# A minibinder for the Terriglobia transglycosylase SLT domain-containing protein

Target sequence: MRKLITSGMFVMGIVSLPVSMSLSQARTTPSSDYRNDPRLQTLRNFFSKAECPAAKYSEAFLEAADAYELDWRLLPSLSFVESTGGKSARFNNLFGWDSGRAHFPNPIAAIHAVGYKLANSILYKDKSLDRLLATYNPKLEYAQKVKSVMRRISPSE

Starting binder sequence: QEAEERRRRAQERLFELLERFLEDPLDPSIASDLSAFSEDNPDFNATSMTPEMYALYFFIADTAEEVKPDDEELAEALKAAARELLERLRRQ

Predicted structure:
């Protein structure tokens, strides 16, 4: 669940069972050259076709996915569902964190902050995609919307 | 060099907050102070942290109020993030 906040108050979403200890040291991935990575052009095309500001951060989405060992389509899909790839984002909050009230210093920081939390918070870590998405937003159709966008970016196969 | 002095003070403040967090992750005043750091030091967060460093800071600041006395797994994850962020700050 995204945090819901009014005036410095945080409301936690669904609490999941603790399933494992997490060591946060594993994310020291060297910067990679994505120029020849077909995922980069795929993300750029997806966002540009919808005229999303997020198109220019396609490399950062890939860097965060690789650094935090996430499905590379996940963070772009969340940003699309939550802010239409940045079109309705305020405060660089591409992901609608804290009911849209979260502030990030820049969009790349937002991508890394949310990516890290999804990979390392006990609320999200080691969950199936369906359970992760239900925690992120418990509305019944939310997971279907995000998975539909993930398929639009690139089918599983 | 007023900007460099602000940067130095912000880094020192963050270092202090992270060390206090490691000593007592359940202290609600530390959670409040970590959350306030971003508003108090917007230039530091934008220009003096790599995206990975900011992610560690955000994880701690966003999650610190959720730590309960019997949730050792969450407390350890946050403390591990704090140690990693401290290490990266020292290398700067």
């Amino acid at each position: 669940m995204r945090k819901l906040i009014t005036s410095g108050m945080f409301v936690m979403g669904i609490v999941s069972l603790p399933v494992s200890m997490s060591l946060s040291q594993a994310r020291t991935t060297p910067s990679s050259d994505y120029r020849n990575d077909p995922r980069l052009q795929t993300l750029r095309n997806f966002f540009s076709k919808a005229e999303c500001p997020a198109a220019k951060y396609s490399e950062a989405f890939l860097e965060a996915a690789d650094a935090y060992e996430l499905d590379w389509r996940l963070l772009p899909s969340l940003s699309f569902v939550e802010s239409t790839g940045g079109k309705s984002a305020r405060f660089n909050n591409l992901f609608g964190w804290d009911s849209g009230r979260a502030h990030f210093p820049n969009p790349i920081a937002a991508i890394h902050a949310v990516g890290y939390k999804l990979a390392n918070s006990i609320l999200y870590k080691d969950k199936s995609l369906d359970r992760l998405l239900a925690t992120y937003n418990p509305k019944l159709e939310y997971a279907q919307k995000v998975k539909s966008v993930m398929r639009r970016i690139s089918p599983s196969e | 060099q007023e900007a460099e002095e602000r940067r130095r003070r912000a880094q020192e403040r963050l270092f202090e907050l992270l060390e206090r967090f490691l000593e007592d992750p359940l202290d609600p005043s530390i959670a409040s102070d970590l959350s306030a750091f971003s508003e108090d030091n917007p230039d530091f967060n934008a220009t003096s942290m790599t995206p990975e460093m900011y992610a560690l800071y955000f994880f701690i600041a966003d999650t610190a109020e959720e730590v309960k006395p019997d949730d050792e797994e969450l407390a350890e994850a946050l403390k591990a993030a704090a140690r990693e962020l401290l290490e990266r700050l020292r290398r700067q």

All structures and effects described here are predictions from a structural model, and none has been verified by measurement.

## Where binder helices 4 and 5 meet

The first mutant is L74→R, in helix 5, where the leucine has no lasting contact with the target. After this swap, the binder is predicted to bind tighter. The pose shifts and R74 rests against target M12, perhaps because the longer side chain reaches a surface that leucine cannot. This mutant becomes the parent sequence.

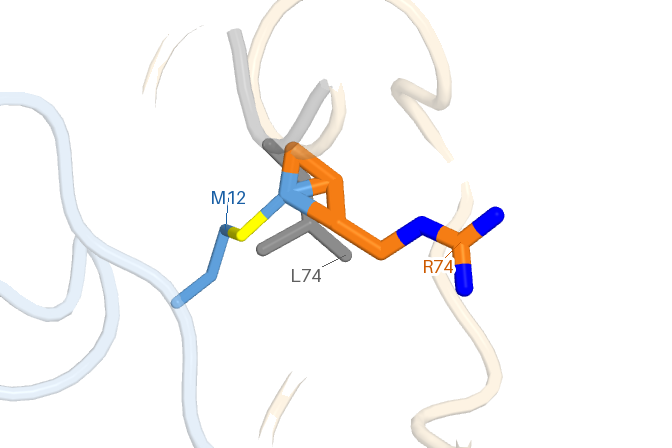
L74→R beside target M12, with the old binder laid onto the new pose (old side chain gray, new one orange, target residues blue). Here and below, any dashes link polar atoms that lie close in one sampled model; the text counts only contacts that most of the models share.

K68→I replaces a loop lysine that has no regular partner on the target. If it is engineered into this binder, the target is expected to find it a far looser partner. No reliable pose emerges, and K68 stays. The contacts do not explain this, though a branched, hydrophobic residue may suit the loop poorly.

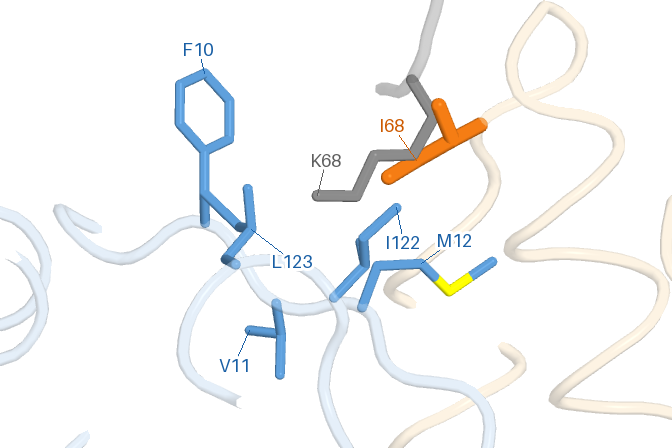
K68→I laid onto the earlier pose, near target F10, V11, M12, I122 and L123.

E66→W changes a helix 4 glutamate that forms a salt bridge with target K117. In terms of predicted binding, it makes the binder much inferior to the parent sequence. The tryptophan finds no steady contact, the pose moves, and binder T63 loses its hydrogen bond to K117. Giving up both polar links to that lysine is the likely cost, and E66 is kept.

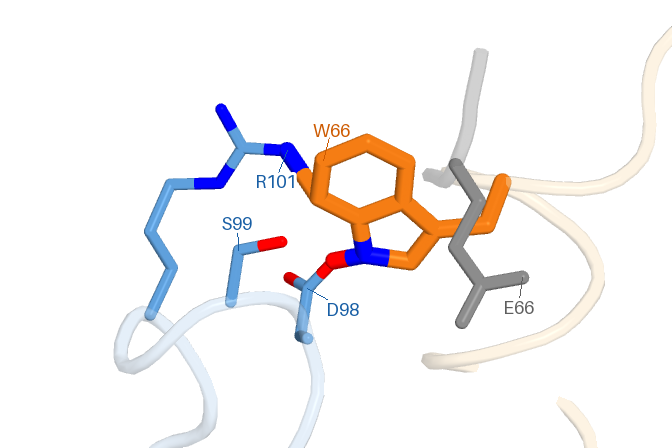
E66→W near target D98, S99 and R101, with the old binder laid onto the new pose.

## Along the face of helix 4

Y54→E replaces a tyrosine that lies against target F104, P105, A109 and A113. The variant shows sharply reduced predicted binding, and the model cannot place it with confidence. This nonpolar patch probably needs a broad ring to cover it, whereas a carboxylate is costly to bury there. Y54 stays.

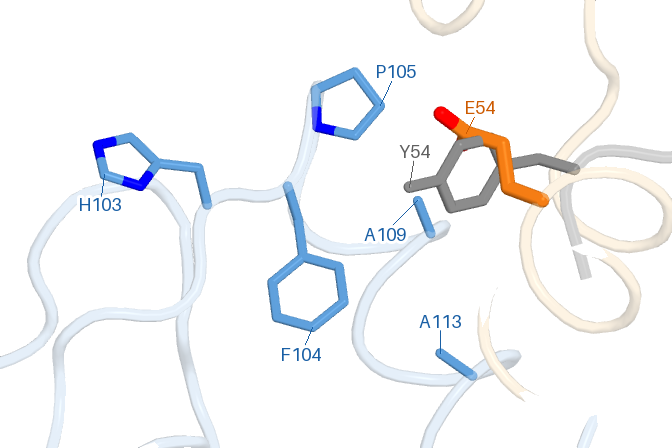
Y54→E with target H103, F104, P105, A109 and A113.

F58→N, a helical turn further on, replaces a ring nestled against target W97, F104 and A113. Mutant versus parent sequence in predicted binding: a large advantage to the parent. N58 reaches only A113. In the shifted pose, binder R74 picks up target I122, but binder T63 loses its bond to K117. A small amide apparently cannot fill the space beside two aromatic rings, so F58 remains.

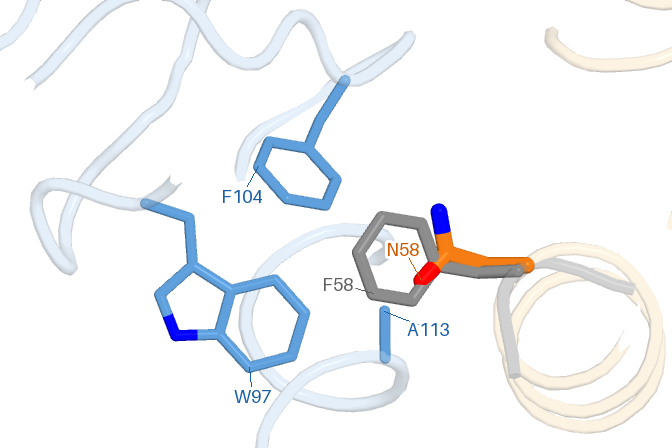
F58→N with target W97, F104 and A113.

E52→R/T63→E/E65→P combines three swaps in helix 4. E52 leans on target H112, T63 touches M12 and hydrogen-bonds to K117, and E65 has no steady contact. After these swaps, the binder is expected to bind tighter, and the mutant becomes the parent sequence.

R52 now lies against target Y68 and Y116. Binder E63 packs against K117, forms a salt bridge with it and hydrogen-bonds to S121, while P65 stays clear of the target. As the pose adjusts, binder R74 gains I122 and binder F59 lets go of K117. Arginine sits well against aromatic rings and glutamate complements lysine, so both plausibly help, but no swap can be credited alone.

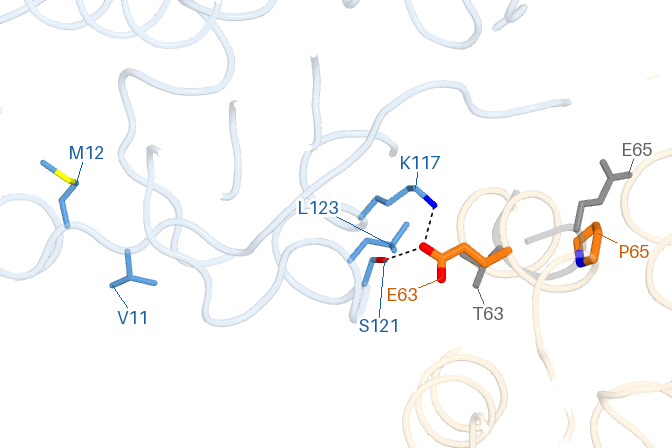
T63→E and E65→P with target V11, M12, K117, S121 and L123.

## Helices 2 and 3 and the target's W97 side

N45→V alters a helix 3 residue that only grazes target P105. With it built in, the target is predicted to find the binder an essentially unchanged partner. The valine does settle against P105, but this small nonpolar contact seems to add little. The parent sequence keeps N45.

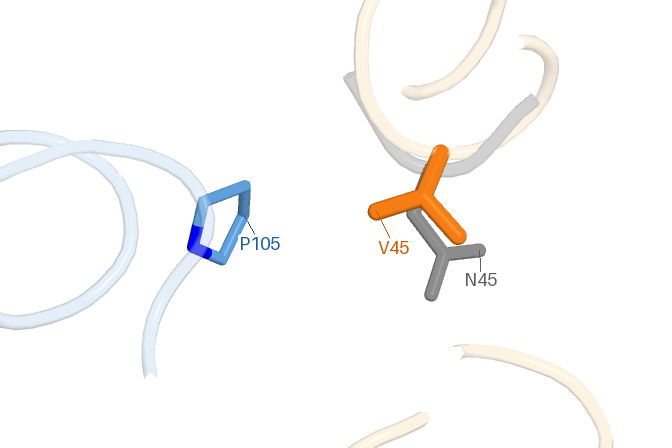
N45→V beside target P105, with the old binder laid onto the new pose.

M49→L sits in the loop before helix 4, where methionine makes no consistent target contact. In modelled binding, it leaves the binder on par with the parent sequence. The pose shifts, but leucine does not engage the target either, which may be why this conservative swap matters little. It is not carried forward.

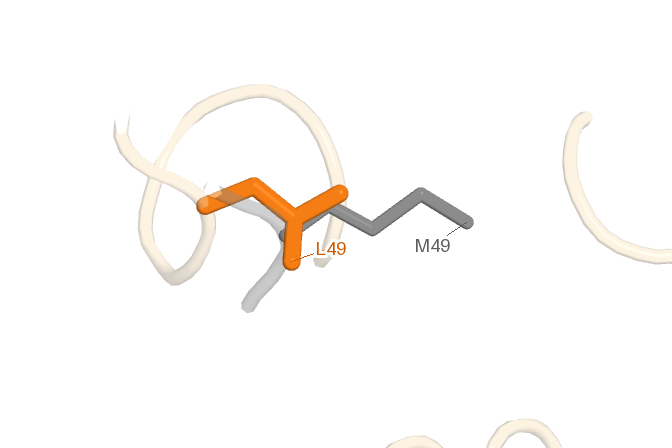
M49→L, with no target residue close enough to draw.

I30→V/S38→Q/D62→E changes two helix 2 residues without steady target contacts, plus the helix 4 aspartate that pairs with target K117. The variant shows about the same computed binding. V30 remains out of contact, and Q38 hydrogen-bonds to the backbone of target H103. E62 keeps the salt bridge while also touching and hydrogen-bonding to W97. The added bonds may only repay the cost of ordering longer side chains and stripping away their water. The parent sequence stands.

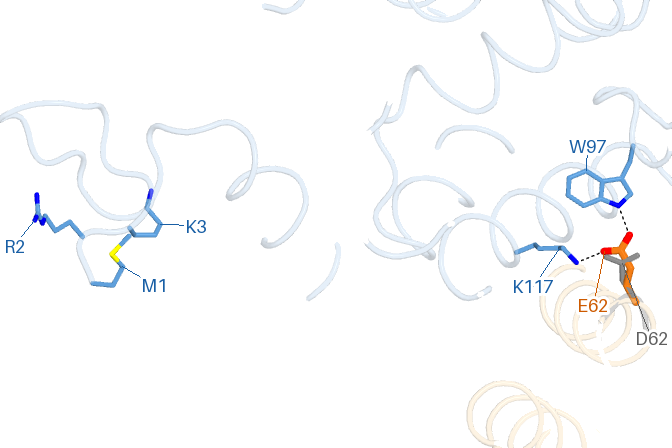
D62→E with target M1, R2, K3, W97 and K117.

## Helix 4 and the target surface around Y116 and K117

F59→Q replaces a ring that rests on target Y116 and S121. Mutant versus parent sequence in modelled binding: advantage to the parent. Q59 keeps both contacts and adds a hydrogen bond to K117. Binder F58 now touches that lysine, while binder E63 stops packing against it. The new bond probably cannot make up for the lost aromatic surface, and F59 stays.

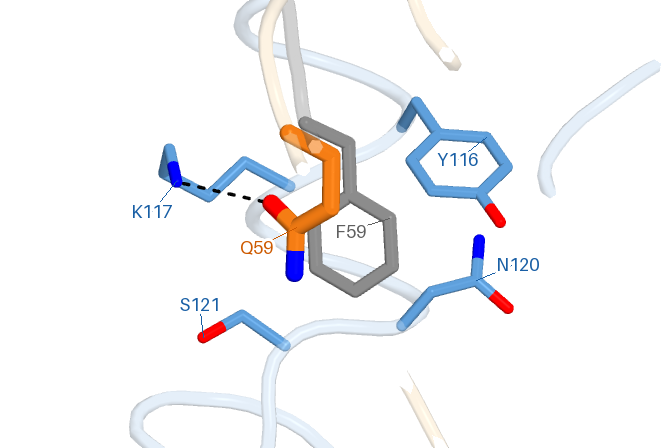
F59→Q with target Y116, K117, N120 and S121.

In A46→H/R52→K/E63→F, the old alanine, in helix 3, brushes target P105 and N106. The arginine lies on Y68 and Y116, and the glutamate holds K117 and S121. After these swaps, the binder is predicted to bind far more loosely, and no dependable pose is found. Phenylalanine cannot make the polar bonds of E63, and histidine may crowd the target loop, but the effects cannot be separated. None of the swaps is kept.

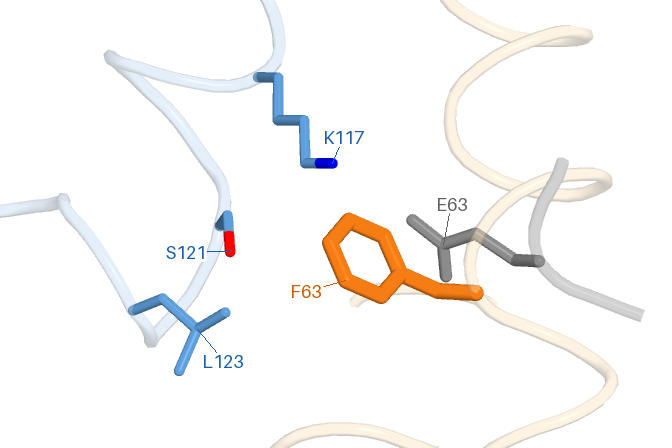
E63→F with target K117, S121 and L123.

A55→E/L56→H/E63→D replaces an alanine against target H112 and Y116, a leucine against Y116, and the glutamate linking K117 and S121. Given these swaps, the target is predicted to find the binder a looser partner, so the parent sequence holds.

E55 touches Y68 and Y116 and hydrogen-bonds to Y68, while H56 touches and hydrogen-bonds to Y116. The shorter D63 keeps only the salt bridge. Binder R52 leaves both tyrosines for H112, and binder P51 and F59 gain A109 and K117, respectively. The displaced arginine, the lost S121 bond or the added polarity could each outweigh the new contacts.

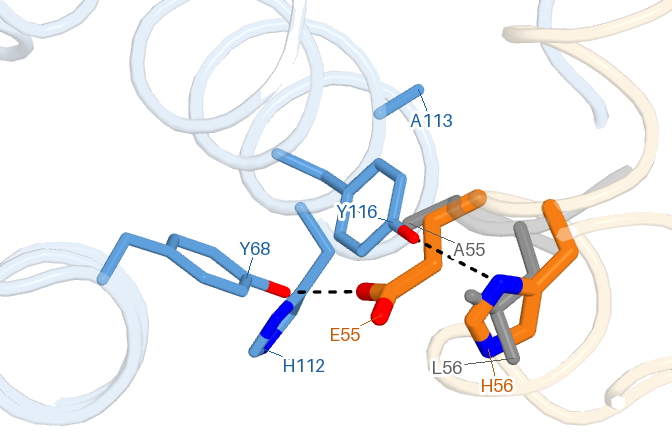
A55→E and L56→H with target Y68, H112, A113 and Y116.

A55→T/D62→I/E63→Q changes the same alanine beside H112 and Y116, along with two acids that form salt bridges with target K117. As a partner for the target, the mutant is expected to be far inferior to the parent sequence.

It docks differently. T55 meets target P30 and hydrogen-bonds to the target's own E63, I62 lands on H112, A113 and Y116, and Q63 lands on Y116. Neutralizing both acids may release the helix from K117, though the bulkier residue at 55 could contribute. The swaps are dropped.

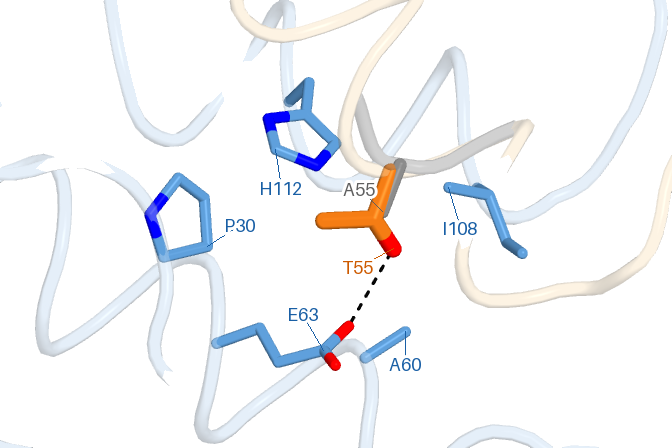
A55→T with target P30, A60, E63, I108 and H112, with the old binder laid onto the new pose.

A46→M/P51→D/E63→K replaces the alanine skimming target P105 and N106, a proline seated on I108 and H112, and the glutamate bound to K117 and S121. The variant shows greatly reduced predicted binding, with no convincing pose. Lysine at 63 would face a like charge in K117, and aspartate at 51 would put a charge against nonpolar I108. Either could be responsible, as could the larger residue at 46. The parent sequence is retained.

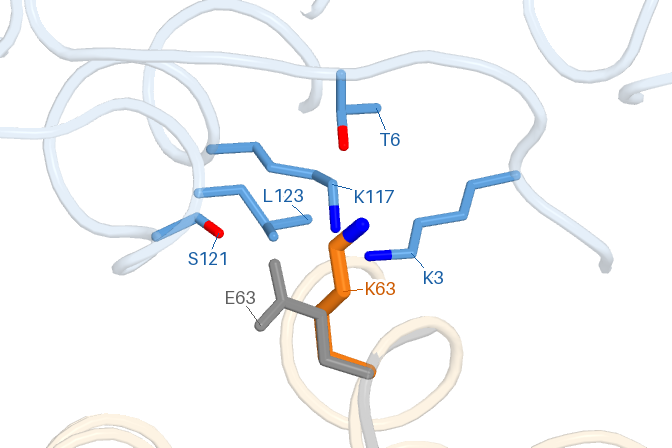
E63→K laid onto the earlier pose, with target K3, T6, K117, S121 and L123.

## Helix 5 and the loop leading into it

A77→N changes a helix 5 alanine that just reaches target N120. Mutant versus parent sequence in expected binding: roughly a tie. The pose shifts, and N77 hydrogen-bonds to the backbone of N120 and touches I122. That bond may simply replace one to water. A77 stays.

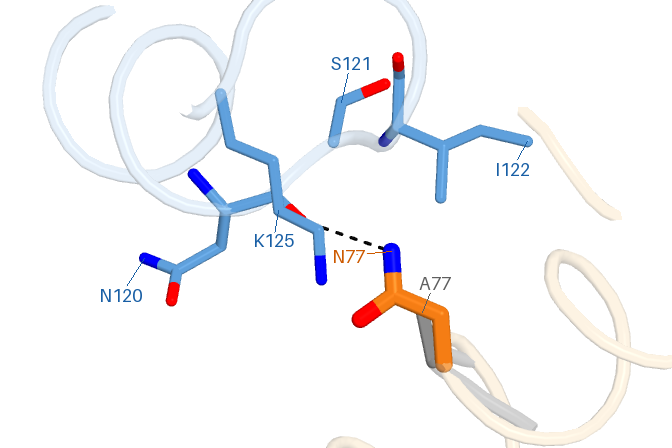
A77→N with target N120, S121, I122 and K125, with the old binder laid onto the new pose.

D70→E lengthens a loop acid that has no stable target contact. After this swap, the binder is expected to bind as before. E70 keeps the charge and also stays off the target, so there is presumably little to change. The parent sequence keeps D70.

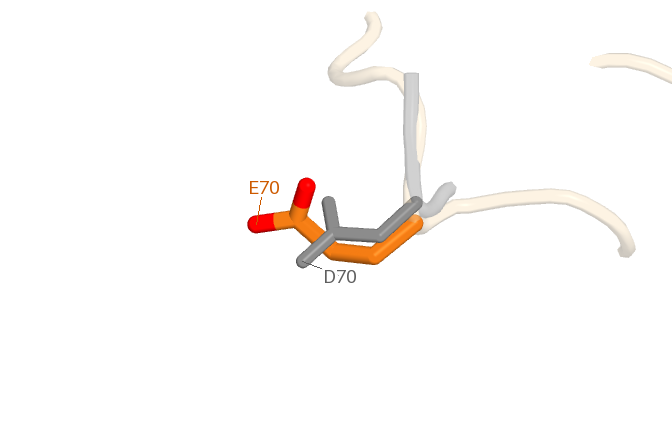
D70→E, with no target residue near enough to be shown.

## What the target wants from a binder

The best design carries E52→R/T63→E/E65→P/L74→R. It has a confidently modelled interface and is predicted to bind far better than the starting binder.

Final sequence: QEAEERRRRAQERLFELLERFLEDPLDPSIASDLSAFSEDNPDFNATSMTPRMYALYFFIADEAPEVKPDDEERAEALKAAARELLERLRRQ

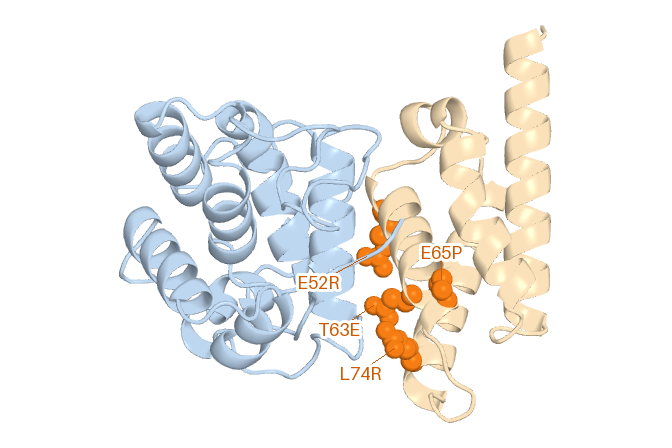
The whole final complex, with the target pale blue, the binder pale orange and side chains that differ from the start as orange spheres.

The predictions favor a binder whose helix 4 carries the interface with aromatic side chains. Binder Y54 covers target F104, P105, A109 and A113, and F58 sits against W97, F104 and A113. Polar replacements are very costly at both, and less so at F59, which lies on Y116 and S121. Binder P51, A55 and L56 extend this nonpolar face over target I108, H112 and Y116, although none of them is varied alone.

Around target K117, the predictions favor acids. Aspartate or glutamate appears to serve at binder position 62, and glutamate at 63 also reaches S121. Every mutant that replaces E63 fares worse, though each carries other swaps too. At the edges, the best design sets R52 against target Y68 and Y116, and E73 and R74 against I122.

The models argue against stripping the rings from helix 4, removing or reversing the negative charge facing K117, and introducing tryptophan at 66 or isoleucine at 68. Extra contacts at the rim bring no clear predicted gain, and new hydrogen bonds do not appear to compensate for disturbing the central packing.